Side-chain swaps in a nanobody against a PEGA domain protein

The target is a PEGA domain-containing protein from Actinoplanes.

Target sequence: MTVIATLLVEGPPRSLAVLARAFTITVDGQVKGKVRAGRRLALALPPGAHSVQARDGVQAGPPLPVRLGPGLTTRIRVNRDGAGRPHLTETGPG

Starting nanobody, numbered sequentially: EVQLVESGGGLVQAGGSLRLSCVASGITLGGRFLAWYRQPPGNERDWVATIFRSGTYYADSVKGRFTVSRDNAKNTLYLQMNSLEPEDTATYYCWDYYDNIWGQGTLVTVSS

The two are predicted to dock like this:
């Protein structure tokens, strides 16, 4: 029996979403869903190391490595960096 | 003690190719989360490419032209740059996510 890990991807607050597009979330190169400002996307994934990437309709951001614990929830947030590129950060407390 | 050292930069004409190397000492690169960033003159450091285990990821501006790879026997990260354009002019850095270690950089200049 394999215990599943949860990755919770939070969109930016609505007040920061002036050019609001959905962010497409990929994990290990596979599209897993979309998240909009003020919303969140919960993903069930195998425990262990994963590479997560966000893309808008213009460009992809750098991937973020996450390590998911069995039965645990890891939280990350998508926003934009100073150049407007999608950017993922791990939020705490995890 | 832990160091990343880039090399292979230089002057090249537009349309040309270069291969950058990043040699690690004090750590084994293995399947680590490694990246190339570049800093154009007068600008912020910008993401270029990432390799993690067997996965590779590219900024849209370099996709199809650049290839990141790793040779574990030589403990070296590579960036093959083809079809170079003047906007690729920058100092290129390799970066190890886990230890947050940057190399000193290697300058690439692409003339028109």
């Amino acid at each position: 029996m394999t215990v599943i890990a949860t990755l919770l991807v939070e969109g930016p607050p609505r007040s920061l979403a002036v050019l609001a597009r959905a962010f497409t979330i990929t994990v290990d190169g596979q599209v897993k869903g979309k998240v909009r400002a003020g919303r969140r996307l919960a993903l069930a994934l195998p425990p262990g190391a994963h590479s997560v990437q966000a893309r808008d309709g213009v460009q992809a951001g750098p991937p973020l490595p996450v390590r998911l614990g069995p039965g645990l929830t890891t939280r990350i947030r998508v926003n934009r960096d100073g150049a407007g590129r999608p950017h993922l950060t791990e939020t705490g407390p995890g | 003690e832990v160091q990343l050292v880039e090399s292979g930069g230089g002057l090249v004409q537009a349309g040309g190719s270069l291969r950058l190397s990043c040699v690690a000492s004090g750590i084994t690169l293995g399947g680590r989360f490694l990246a190339w960033y570049r800093q154009p003159p007068g600008n912020e450091r910008d993401w270029v490419a990432t390799i993690f285990r067997s996965g590779t990821y590219y900024a849209d501006s370099v996709k199809g032209r650049f290839t990141v790879s790793r040779d574990n026997a030589k403990n070296t990260l590579y960036l093959q740059m083809n079809s170079l354009e003047p906007e690729d002019t920058a100092t290129y850095y390799c970066w190890d996510y886990y230890d947050n270690i940057w190399g000193q950089g290697t300058l690439v200049t692409v003339s028109s």

Every structure here is computed, as is every verdict on whether a swap helps binding, harms it or does neither; nothing is measured.

With G55M/D99G, the binder's predicted hold on the target tightens. In CDR2, G55 has no steady contact, whereas methionine reaches target D28. CDR3 position 99 has no steady partner before or after. Binder Y57, Y97 and Y98 also gain contact with target Q53, L64 and P65, respectively. The added surface may help, though neither swap can be credited alone. This candidate becomes the incumbent.

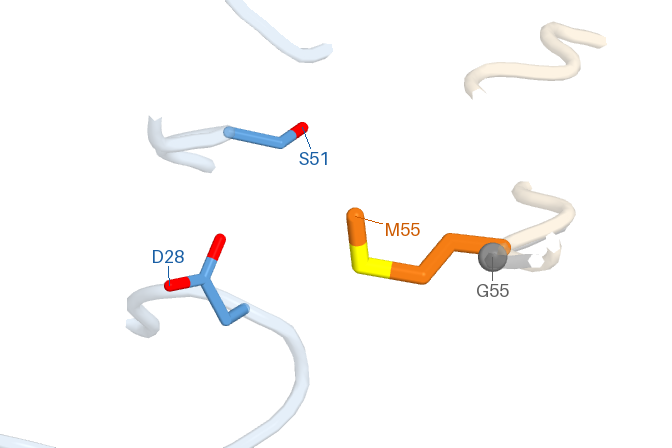
G55M near target D28 and S51, with the old side chain gray, the new one orange and target residues blue. Here and below, any dashes link polar atoms that lie close in one sampled model; only those that persist from model to model count as bonds in the text.

For Y57T/Y97W, the model expects binding to fall sharply. Binder Y57 in CDR2 hydrogen-bonds to target S51 and rests against Q53 and P63; the shorter threonine loses the bond and only grazes the other two. In CDR3, tryptophan keeps target P65 but gives up L64. Neighboring contacts shift too, and the lost ring at 57 is a plausible cost. The incumbent stays.

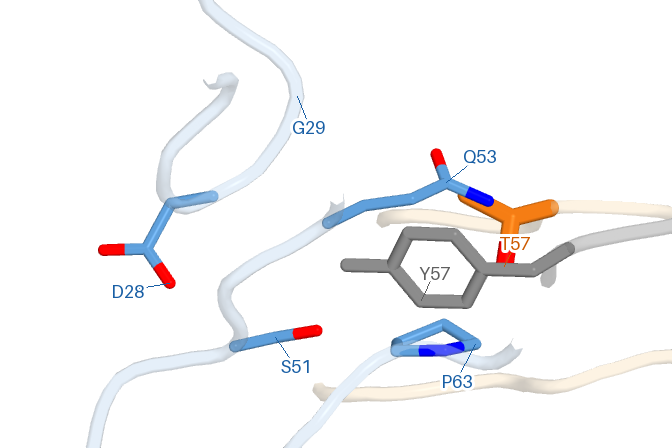
Y57T with target D28, G29, S51, Q53 and P63.

F52N/Y57F is predicted to strengthen binding to the target. In CDR2, F52 merely leans on target S51, while asparagine hydrogen-bonds to it. F57 loses tyrosine's bond to that serine but still covers S51, Q53 and P63, so the polar job appears to pass between binder positions. Framework E44 gains target G82 and A83, and binder D46 gains A83, although binder D60 loses a hydrogen bond to the target A60 backbone. Both swaps carry forward.

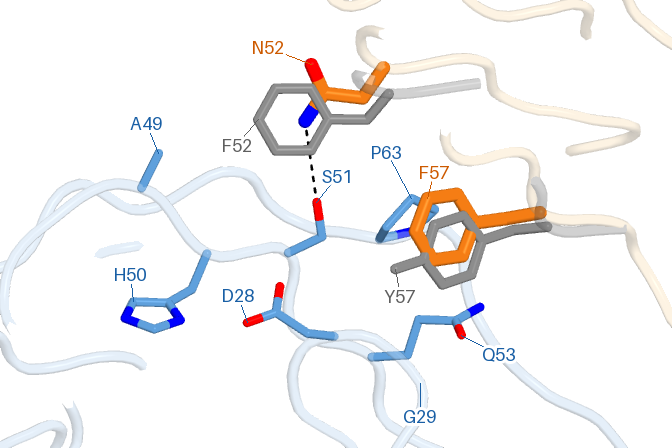
F52N/Y57F with target D28, G29, A49, H50, S51, Q53 and P63.

With F33W/Y98V, the modelled grip tightens. In CDR1, F33 lies across target P63, L64 and P65; tryptophan keeps these and extends to S51. In CDR3, valine abandons Y98's contact with target P65, and binder Y97 loses target L64. A broad ring suits proline's nonpolar face and may outweigh those losses, though the swaps are not separated. This is the new incumbent.

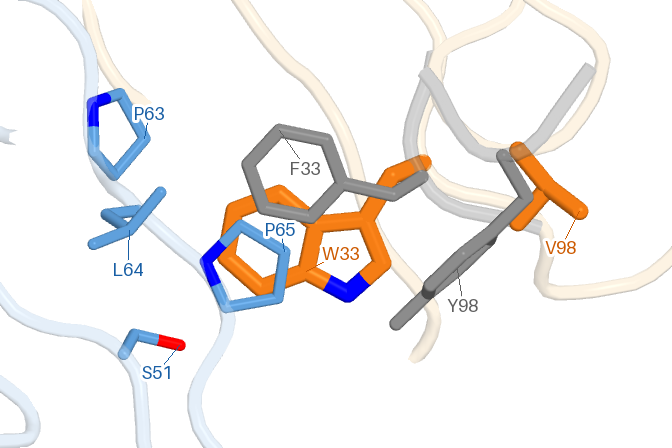
F33W/Y98V with target S51, P63, L64 and P65.

For N52Y/F57Y, binding is expected to drop steeply. Binder N52's hydrogen bond to target S51 gives way to a tyrosine that just brushes A49. F57, by now touching only target P63, becomes a tyrosine that keeps that contact and bonds to S51. Binder E44 and D46 lose their contacts in the target's G82–A83 loop. Moving the bond back to 57 apparently fails to compensate, and the incumbent stands.

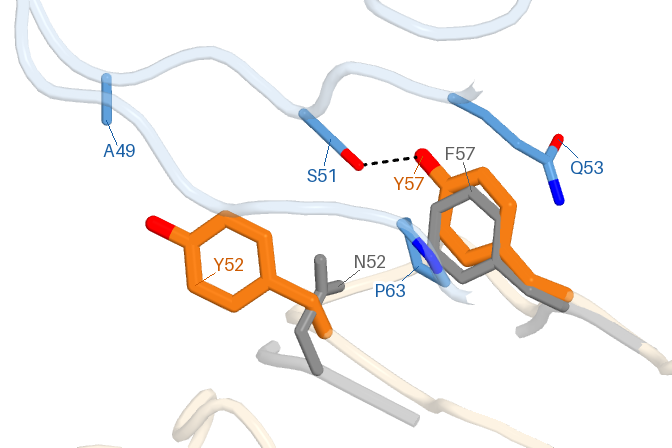
N52Y/F57Y with target A49, S51, Q53 and P63.

F57M/Y97F greatly weakens predicted binding. The incumbent's F57 and Y97 sit against target P63 and P65, respectively. Methionine trades a flat ring for a flexible chain, and phenylalanine drops a hydroxyl. The model cannot place this candidate reliably, so no new contacts explain the loss. It is set aside.

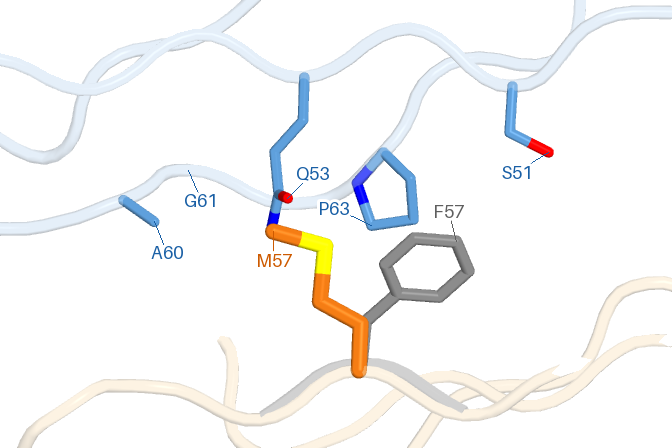
F57M, laid onto the incumbent's pose, with target S51, Q53, A60, G61 and P63.

With F57Q/Y97V, the computed hold loosens severely. A polar glutamine replaces the ring beside target P63, and a short valine replaces the one beside P65. No dependable complex emerges, but stripping aromatic cover from both prolines is a likely liability. Neither swap is kept.

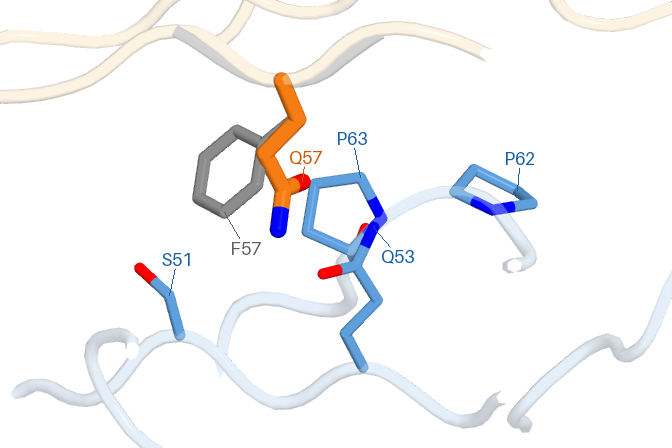
F57Q, overlaid on the incumbent's pose, with target S51, Q53, P62 and P63.

For W33V/A59Y, the model expects a large fall in binding. Valine is probably too small to span target S51 and P63–P65 as W33 does. In CDR2, a bulky tyrosine replaces A59, which only skims target R85. The binding geometry is uncertain, leaving either swap a possible cause. The incumbent remains.

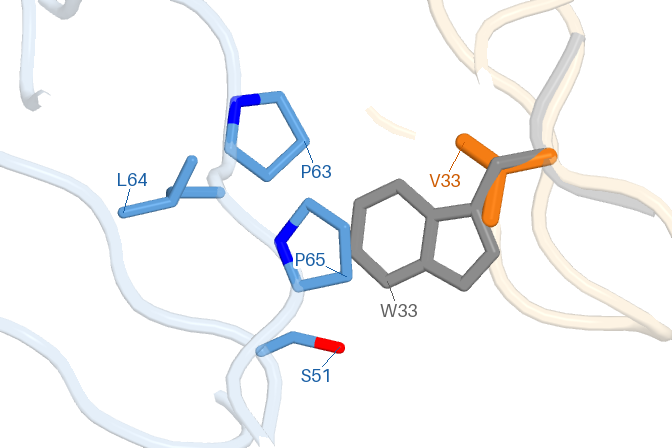
W33V, placed on the incumbent's pose, with target S51, P63, L64 and P65.

F57Y/A59L is predicted to weaken binding substantially. Binder Y57 keeps target P63 and adds a hydrogen bond to S51, while leucine turns alanine's glancing touch on target R85 into fuller contact. These apparent gains do not explain the result. The candidate is dropped.

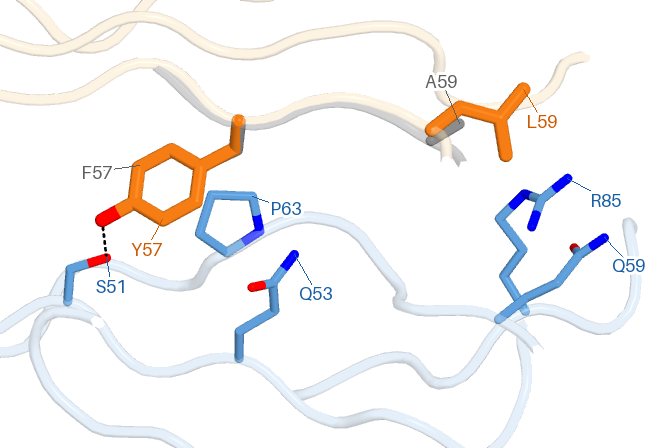
F57Y/A59L with target S51, Q53, Q59, P63 and R85.

With T50K/Y97I, the predicted hold becomes much looser. Small T50 in CDR2 nestles against target P63, where a long, charged lysine may fit poorly. Isoleucine also removes the ring facing target P65. With no trustworthy placement of the binder, both explanations remain inferences. The incumbent is retained.

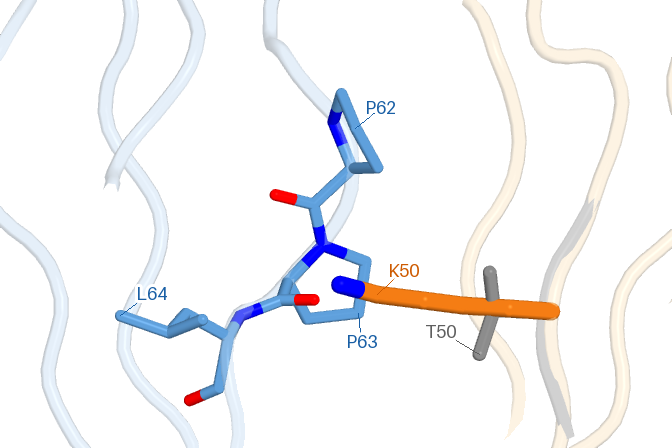
T50K, laid onto the incumbent's pose, with target P62, P63 and L64.

For W33Y/Y97V, modelled binding falls a long way. Both side chains that meet target P65 shrink, the first to a smaller, more polar ring and the second to a short branch. Thinner cover of that proline may be responsible, but the model settles on no convincing complex. The swaps are discarded.

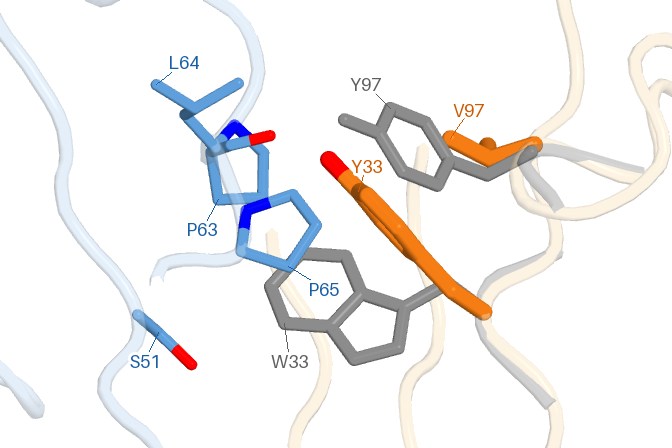
W33Y/Y97V, overlaid on the incumbent's pose, with target S51, P63, L64 and P65.

W33N/M55N heavily weakens computed binding. Small polar amides replace the tryptophan over target S51 and P63–P65 and the methionine at target D28. Asparagine seems a poor match for the proline-rich stretch, although the new contacts cannot be established. The incumbent stays.

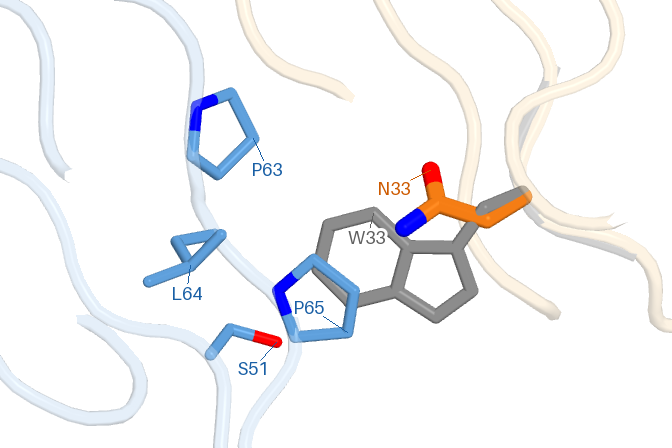
W33N, placed on the incumbent's pose, with target S51, P63, L64 and P65.

With W33Y/F57T, the expected grip slackens greatly. Both original rings touch target P63, and this candidate narrows one and removes the other. Its orientation on the target is unresolved, so lost nonpolar surface is only a reasonable guess at the cause. It is not kept.

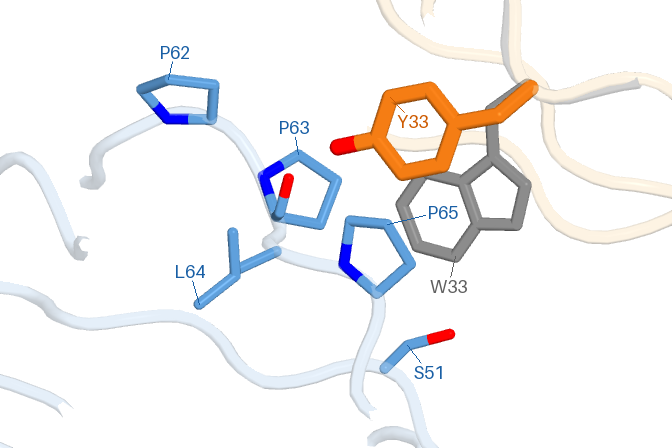
W33Y, laid onto the incumbent's pose, with target S51, P62, P63, L64 and P65.

For W33Y/F57Y, the model expects far weaker binding. Both positions around target P63 stay aromatic, each now bearing a hydroxyl, yet no reliable arrangement is found. Aromatic character alone seems insufficient, and tryptophan's breadth may matter. The incumbent holds.

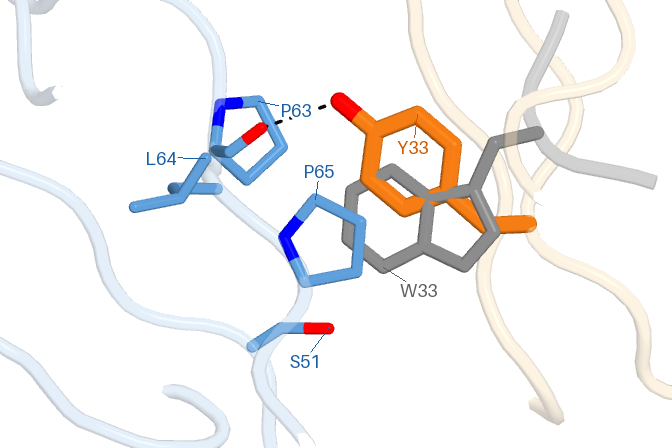
W33Y with target S51, P63, L64 and P65.

M55H/F57Y leaves predicted binding about unchanged. Histidine loses methionine's contact with target D28, while tyrosine keeps target P63, adds Q53 and hydrogen-bonds to S51. Gain and loss may cancel. Tyrosine at 57 is thus tolerable here, which suggests that its partner swaps contribute to the earlier declines. The incumbent is unchanged.

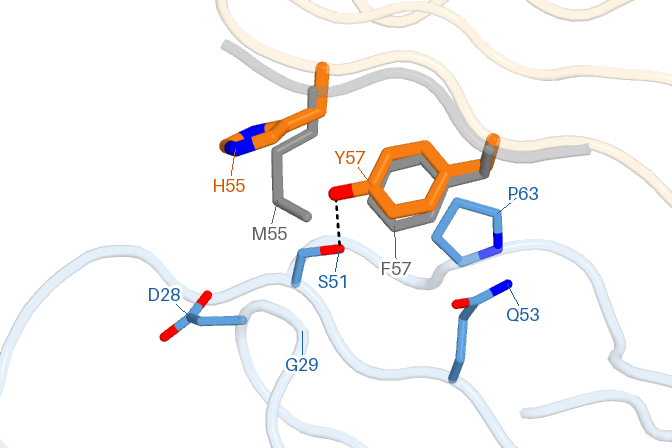
M55H/F57Y with target D28, G29, S51, Q53 and P63.

With W33I/Y97F, the modelled hold loosens drastically. Isoleucine offers a nonpolar but much smaller surface to target P63–P65, and phenylalanine keeps a ring for P65 without tyrosine's hydroxyl. The complex is too uncertain to show which change matters. Neither carries forward.

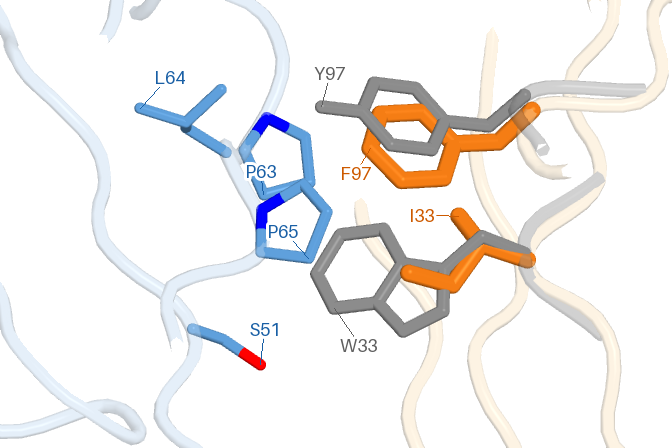
W33I/Y97F, overlaid on the incumbent's pose, with target S51, P63, L64 and P65.

The best design overall is F33W/F52N/G55M/Y57F/Y98V/D99G, with a confidently modelled interface and much better predicted binding than the start.

Final sequence: EVQLVESGGGLVQAGGSLRLSCVASGITLGGRWLAWYRQPPGNERDWVATINRSMTFYADSVKGRFTVSRDNAKNTLYLQMNSLEPEDTATYYCWDYVGNIWGQGTLVTVSS

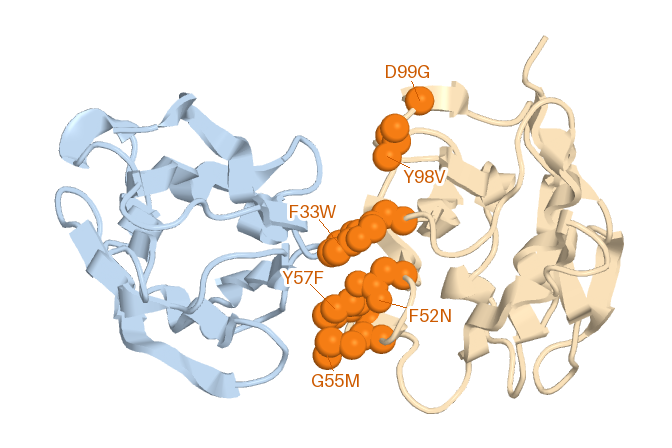
The whole final complex, target pale blue and binder pale orange, with side chains that differ from the start as orange spheres.

The predictions favor broad rings over the target's G61–P65 stretch. Binder W33 spans P63–P65, framework W47 covers G61–P63, F57 and compact T50 meet P63, and Y97 meets P65. Beside this patch, the favored design has a small hydrogen-bonding N52 for target S51 and a long M55 reaching target D28, though that last contact seems dispensable when tyrosine occupies 57.

Acidic framework residues complete the modelled interface. Binder D46 and D60 form salt bridges with target R85 and R55, respectively, and binder E44 rests against target G82 and A83. Like charges remain close, binder D46 to target D81 and binder K63 to target R55, but none of these framework positions is varied.

The predictions argue against shrinking W33, replacing Y97, removing the ring at 57, placing lysine at 50 or tyrosine at 52, and enlarging A59. Because every swap comes paired with another, these cautions rest on combinations and do not establish the cost of any single change.